# A nanobody against a bacterial ribonuclease HI family protein

Target, a ribonuclease HI family protein: MITAYFDGGARSNPGPAGYGVYIVDDLGNVLAELHGSLGIATNNVAEYSGLIAALQWAIDHDVTALTVKGDSLLIIEQMRGNYKVKNEGLKPLHMKARLLVMQIGNVAFQHVPREQNKDADRLSNVGMDDNP

Starting nanobody, numbered sequentially like the target: QVQLQESGGGLVQAGGSLRLSCAASGRTISTLSMGWFRQAPGKEREFVAAVSWSGGSTYYADSVKGRFTISRDNAKNTVFLQMNSLKPEDTAVYYCAGNDLEEAVAAPILYDYWGKGTQVTVSS

The predicted pose of the binder on its target:
Amino acid sequence: MITAYFDGGARSNPGPAGYGVYIVDDLGNVLAELHGSLGIATNNVAEYSGLIAALQWAIDHDVTALTVKGDSLLIIEQMRGNYKVKNEGLKPLHMKARLLVMQIGNVAFQHVPREQNKDADRLSNVGMDDNP
Amino acid sequence: QVQLQESGGGLVQAGGSLRLSCAASGRTISTLSMGWFRQAPGKEREFVAAVSWSGGSTYYADSVKGRFTISRDNAKNTVFLQMNSLKPEDTAVYYCAGNDLEEAVAAPILYDYWGKGTQVTVSS
Repeated sequence: MITAYFDGGARSNPGPAGYGVYIVDDLGNVLAELHGSLGIATNNVAEYSGLIAALQWAIDHDVTALTVKGDSLLIIEQMRGNYKVKNEGLKPLHMKARLLVMQIGNVAFQHVPREQNKDADRLSNVGMDDNP
Repeated sequence: QVQLQESGGGLVQAGGSLRLSCAASGRTISTLSMGWFRQAPGKEREFVAAVSWSGGSTYYADSVKGRFTISRDNAKNTVFLQMNSLKPEDTAVYYCAGNDLEEAVAAPILYDYWGKGTQVTVSS
């Protein structure tokens, strides 16, 4: 079982933004540490970017079953289908994430407290601080 | 199906200028945010500049700020990168890219449409 943790943030909202992804297997091996810089973006755009990076990593590595964890209740519940995506700026990101989930096949989403998302949070700060 | 075609690359001496063009077909760029990325041999692709679909917002990498200008011409369905005060470290393949987001963003993971690239070589 492969688990991907994602996070994203901005230094203000909007502001210098970045994302982080931390991927492990069920033996505790770290499979990947991903991060990226977004320029000026909102917190929610950054969070979705982390999600998309995690899903794309799974596709690139022929992963067909994935558990995705994040500390954004909004995004986790939007991906579960429990919350509507009302923000027009987020709809393209949500749709992109949904298409990637369909390509992977078996993706489970779980909200976790921020304390359980520290590695993805650290990586998102790298992304925020490395803004070009 | 969006197709992007870069042009305007070439060899230029340090301190010189070059203007890259990116012609889009298959879709109007009025609903796309556009960006330029570059990749030097043995290096990762890096962000250069982006412009929002409205044209009201631009973002530049620190390494090119003040020297490069991104612009768009929706009537010609074309995005430009004006490159002034060129340095040898600007030598790279330059890629035009687009995405469906309204905002100018720097992360390549968010870009869905990519050109094939054009070579820019800056000699000393």

All structures and binding outcomes here came from computation, and none was measured.

## 1. Positions 101, 109 and 110

Swapping the nanobody's leucine 101 to glutamine, isoleucine 109 to leucine and leucine 110 to phenylalanine was predicted to be severely damaging. In the starting design, these CDR3 residues lay against target helices: Leu101 on Leu93, Ile109 on Ala53 and Gln56, and Leu110 on Ser49. The variant had no reliable placement, so its contacts could not be read.

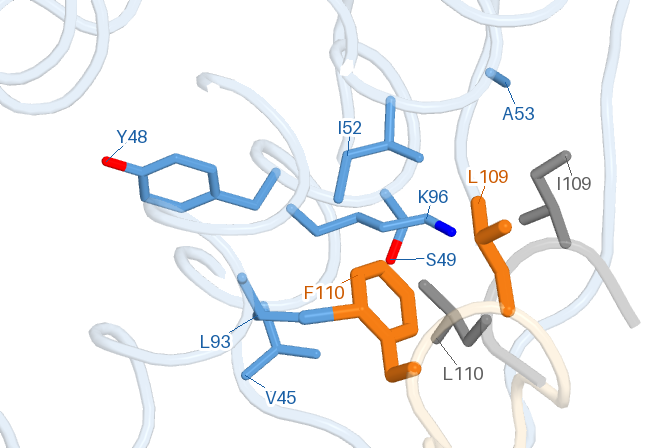
Leucine 110 to phenylalanine and isoleucine 109 to leucine near target Ser49, Ile52 and Ala53, with old side chains gray, new ones orange and target residues blue. Each close-up shows one of several predicted models, with close polar atoms joined by dashes; some don't hold up in repeat predictions, and the text doesn't count them.

## 2. Positions 106, 107 and 110

Alanine 106 to isoleucine, alanine 107 to serine and leucine 110 to glycine were together predicted to weaken binding greatly. The alanines had formed backbone hydrogen bonds with target strand residues Leu38 and Ser37, respectively. Branching beside that pairing, or losing the leucine side chain, may explain the lack of a dependable complex.

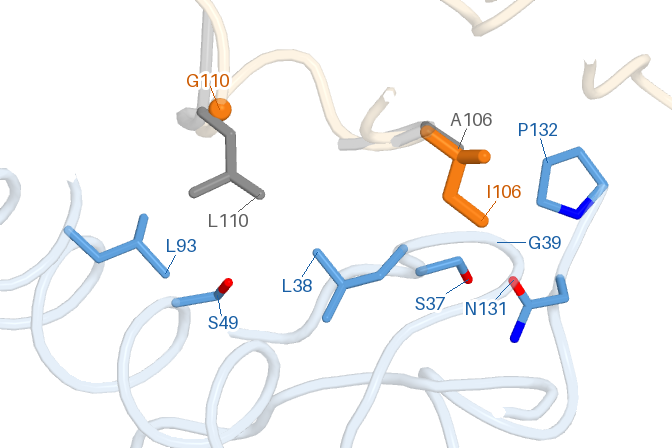
Leucine 110 to glycine and alanine 106 to isoleucine, overlaid on the earlier pose near target Ser37, Leu38 and Ser49.

## 3. Positions 100, 109 and 110

Aspartate 100 to glutamate, isoleucine 109 to aspartate and leucine 110 to asparagine were predicted to be highly damaging. Asp100 had touched target Pro92, while Ile109 and Leu110 covered Tyr19 and Leu38. Polar groups are costly to bury against such side chains, a plausible reason why no clear pose emerged.

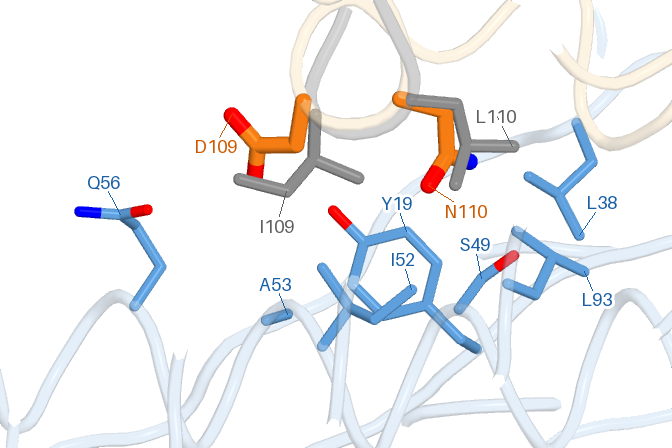
Isoleucine 109 to aspartate and leucine 110 to asparagine, superimposed on the earlier pose near target Tyr19, Leu38 and Ala53.

## 4. Positions 59, 101 and 105

Tyrosine 59 to tryptophan, leucine 101 to glycine and valine 105 to arginine were predicted to weaken binding sharply. Tyr59, in CDR2, had rested on target Gly39, Ile40 and Pro132, and Val105 had grazed Leu38. Glycine left no side chain to meet target Leu93, but the uncertain placement implicated no single swap.

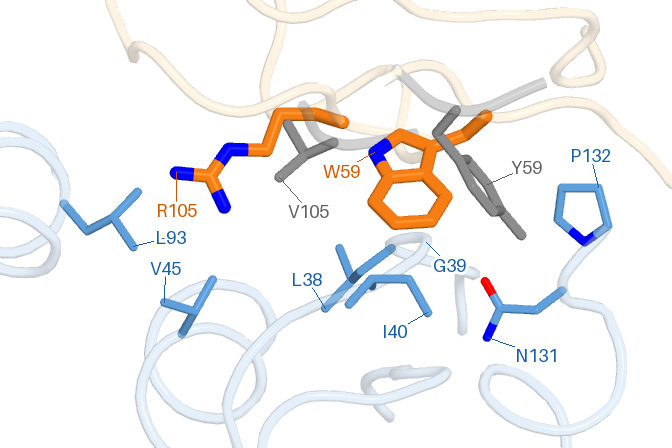
Tyrosine 59 to tryptophan and valine 105 to arginine near target Leu38, Gly39 and Ile40.

## 5. Positions 99, 101 and 105

Asparagine 99 to threonine, leucine 101 to phenylalanine and valine 105 to isoleucine were predicted to be advantageous, and this variant became the incumbent. Phe101 kept target Leu93 and also reached Val45, Ile105 settled against Leu38, and position 99 still made no lasting contact. The nanobody's Leu110 traded Leu38 for Leu93, and its Tyr59 lost Pro132. Broader nonpolar coverage may have helped, though the credit could not be divided.

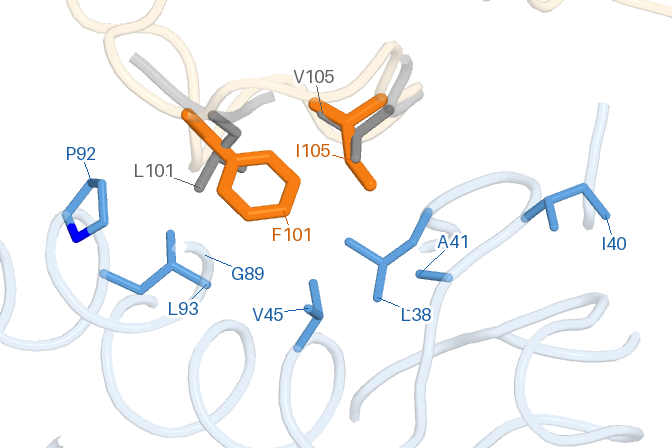
Leucine 101 to phenylalanine and valine 105 to isoleucine near target Leu38, Val45 and Leu93.

## 6. Positions 59, 101 and 105

Tyrosine 59 to tryptophan, phenylalanine 101 to isoleucine and isoleucine 105 to valine were predicted to be very damaging. The incumbent's ring at 101 had bridged target Val45 and Leu93. Its removal, or extra bulk against target Gly39 and Ile40, might explain why the complex became uncertain.

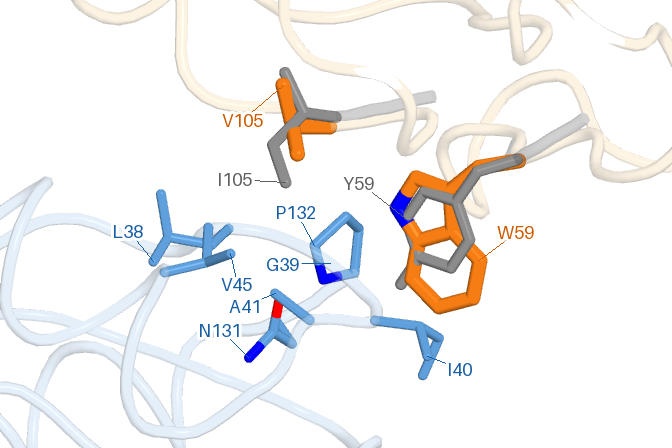
Tyrosine 59 to tryptophan and isoleucine 105 to valine beside target Leu38, Gly39 and Ile40.

## 7. Positions 101, 106 and 112

Phenylalanine 101 to aspartate, alanine 106 to tyrosine and aspartate 112 to glutamate were predicted to weaken binding drastically. No trustworthy pose remained. The swaps put charge where a ring had met target Val45 and Leu93, added bulk at the strand pairing, and lengthened the acid that had formed a salt bridge with target Lys96.

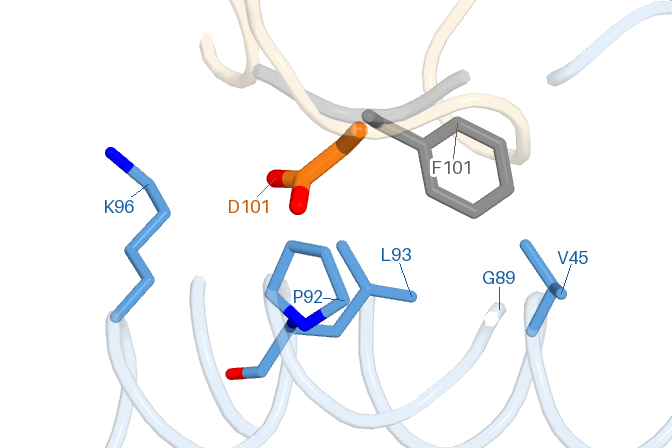
Phenylalanine 101 to aspartate, placed on the earlier pose near target Val45, Pro92 and Leu93.

## 8. Positions 102, 105 and 112

Glutamate 102 to serine, isoleucine 105 to methionine and aspartate 112 to glutamine were predicted to do heavy damage. Glu102 had only brushed target Gly89, and Ile105 had leaned on Leu38. Neutral glutamine cannot form a salt bridge with target Lys96, one possible cause of the unresolved placement.

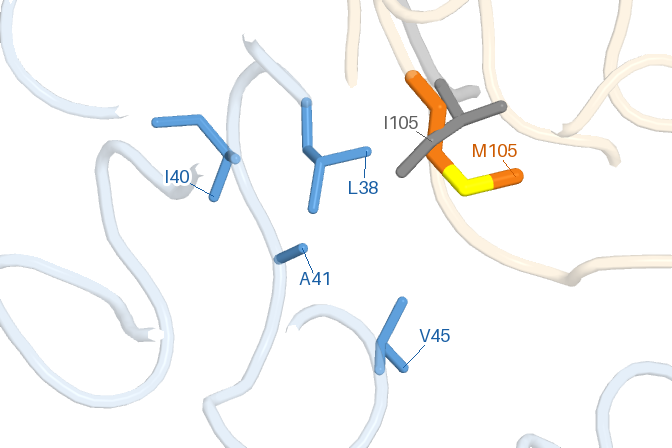
Isoleucine 105 to methionine near target Leu38, Ile40 and Val45.

## 9. Position 108

Proline 108 to arginine was predicted to be tolerated, leaving binding about unchanged, and was not carried forward. Neither side chain held a steady contact with the target, which probably explained why such different chemistry was accommodated.

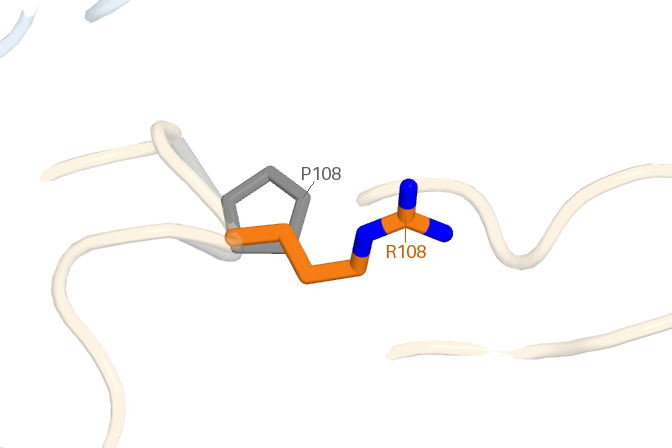
Proline 108 to arginine, with no target residue near enough to draw.

## 10. Position 100

On its own, aspartate 100 to leucine was predicted to weaken binding greatly. Only a faint touch on target Pro92 disappeared at that position, but the loop's other contacts shifted. The nanobody's Phe101 traded Val45 for Pro92, while its Glu103 met Val45 and its Ala104 met Leu38. Its Ile105 lost Leu38, and its Ala106 lost the backbone hydrogen bond to that residue. Asp100 therefore seemed to support the shape of CDR3.

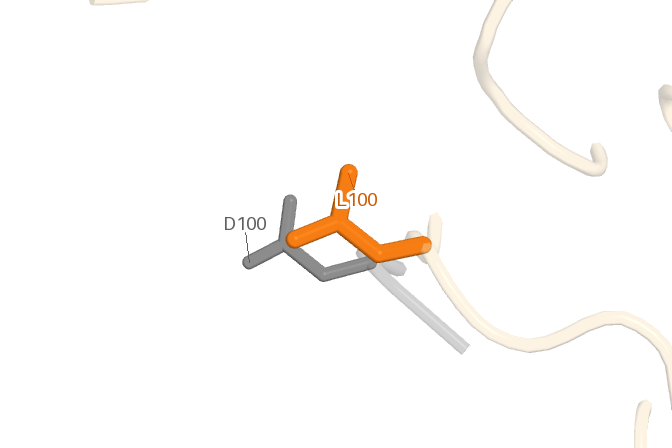
Aspartate 100 to leucine, with no target residue within drawing range.

## 11. Positions 59, 105 and 112

Tyrosine 59 to valine, isoleucine 105 to leucine and aspartate 112 to serine were predicted to be severely damaging. The variant could not be placed with confidence. It had given up the ring over target Gly39 and Ile40 and the charge opposite Lys96, while reshaping a side chain that met Leu38.

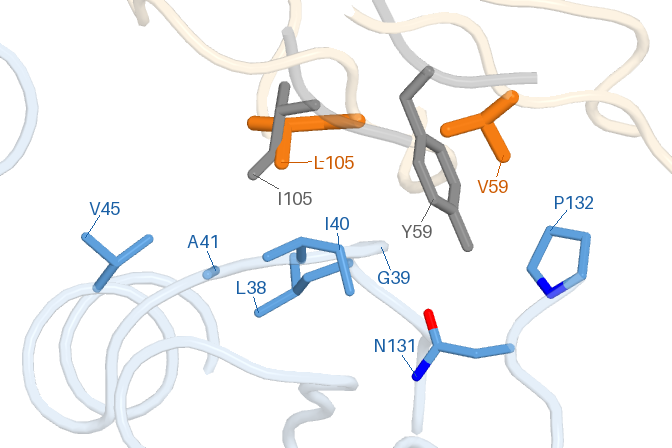
Isoleucine 105 to leucine and tyrosine 59 to valine near target Leu38, Gly39 and Ile40.

## 12. Positions 102, 109 and 110

Glutamate 102 to glycine, isoleucine 109 to valine and leucine 110 to tryptophan were predicted to weaken binding steeply, leaving no convincing complex. Valine may have fallen short of target Tyr19, Ala53 and Gln56, and tryptophan may have fitted poorly where leucine had met Ser49 and Leu93.

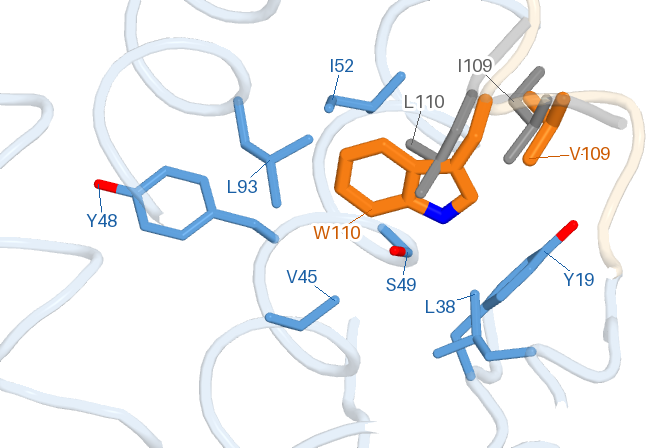
Leucine 110 to tryptophan and isoleucine 109 to valine, overlaid on the earlier pose near target Tyr19, Ser49 and Ile52.

## 13. Positions 52, 102 and 105

Serine 52 to asparagine, glutamate 102 to lysine and isoleucine 105 to valine were predicted to strengthen binding, giving a new incumbent. Neither Asn52, in CDR2, nor Lys102 steadily touched the target, and Val105 merely grazed Leu38. The nanobody's Leu110 returned from target Leu93 to Leu38. These contacts did not readily explain the gain.

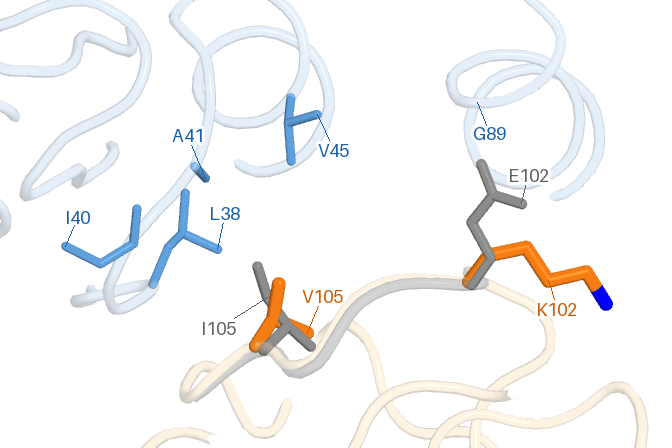
Isoleucine 105 to valine and glutamate 102 to lysine near target Leu38, Val45 and Gly89.

## 14. Positions 59, 101 and 110

Tyrosine 59 to glycine, phenylalanine 101 to aspartate and leucine 110 to threonine were predicted to be extremely damaging. The old side chains had covered target Ile40, Val45 and Leu38, respectively. Removing so much nonpolar surface probably accounted for the absence of a credible pose.

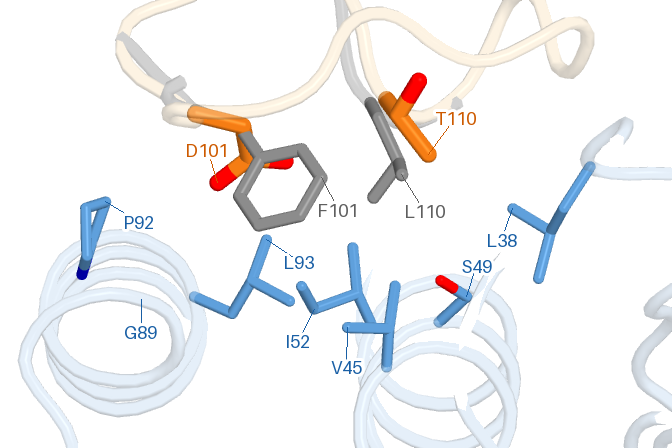
Phenylalanine 101 to aspartate and leucine 110 to threonine, set on the earlier pose near target Leu38, Val45 and Leu93.

## 15. Position 101

Phenylalanine 101 to tyrosine was predicted to be advantageous, and the variant took over as incumbent. The ring still spanned target Val45 and Leu93, and the nanobody's Ile109 gained Ile52. No hydrogen bond from the added hydroxyl to the target appeared, so the benefit may have come from subtly better seating of the loop.

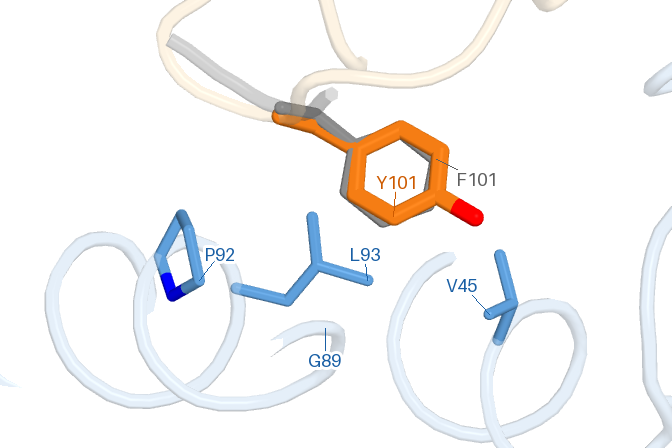
Phenylalanine 101 to tyrosine near target Val45, Pro92 and Leu93.

## 16. Positions 59, 101 and 107

Tyrosine 59 to valine, tyrosine 101 to phenylalanine and alanine 107 to tyrosine were predicted to weaken binding severely, with no reliable pose. Valine could not reproduce Tyr59's hydrogen bond to the backbone of target Pro132, and the swap at 101 undid the preceding gain. A ring at 107 may also have crowded the pairing with target Ser37.

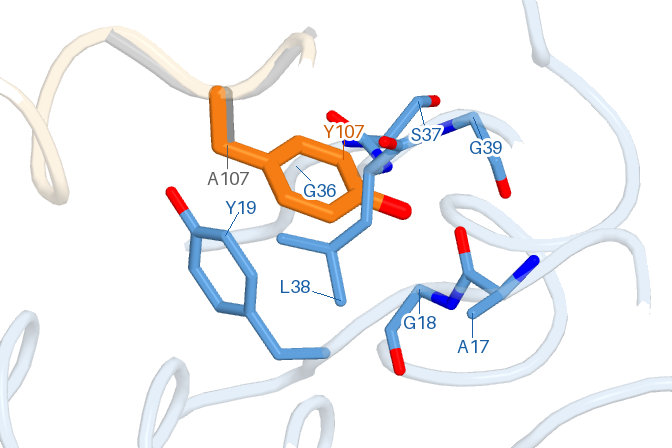
Alanine 107 to tyrosine, superimposed on the earlier pose near target Tyr19, Ser37 and Leu38.

## 17. Position 110

Leucine 110 to tyrosine was predicted to be highly damaging. Leucine had fitted against target Leu38 and Ser49, and this swap alone left the complex uncertain. Smaller, polar and other aromatic replacements had also fared badly, although only in combinations, suggesting a site sensitive to both shape and polarity.

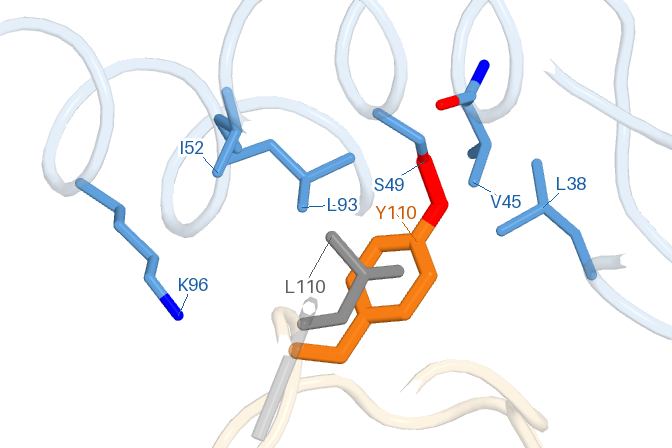
Leucine 110 to tyrosine near target Leu38, Ser49 and Ile52.

## What the target wants

Variant 15 was the best overall, with a confidently modelled interface and far stronger predicted binding than the start. It carried Asn52, Thr99, Tyr101 and Lys102, with position 105 back to valine.

Final nanobody: QVQLQESGGGLVQAGGSLRLSCAASGRTISTLSMGWFRQAPGKEREFVAAVNWSGGSTYYADSVKGRFTISRDNAKNTVFLQMNSLKPEDTAVYYCAGTDYKEAVAAPILYDYWGKGTQVTVSS

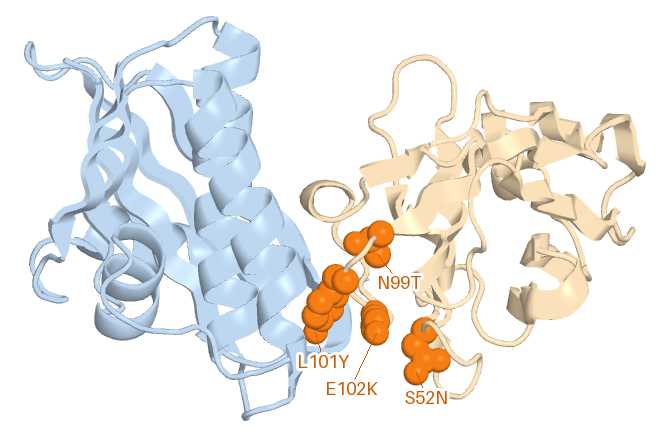
The final complex, with the target pale blue, the nanobody pale orange and side chains that differ from the start as orange spheres.

The predictions favored an aromatic side chain at nanobody position 101, preferably tyrosine, across target Val45 and Leu93. They also favored keeping leucine at 110 against Leu38 and Ser49, and aspartate at 100, apparently for loop shape.

Other preferences rested on combined swaps and were less certain. In the nanobody, they were small alanines at 106 and 107 for backbone pairing with the target strand, Ile109 against target Tyr19, Ile52, Ala53 and Gln56, Asp112 opposite Lys96, and Tyr59 over Gly39 and Ile40. Framework residues Phe47 and Asp62, never varied, met target Pro132.

Position 108 accepted arginine, but the predictions argued against charge on the nonpolar contacts, bulk at the strand pairing, a ring at 110 and leucine at 100.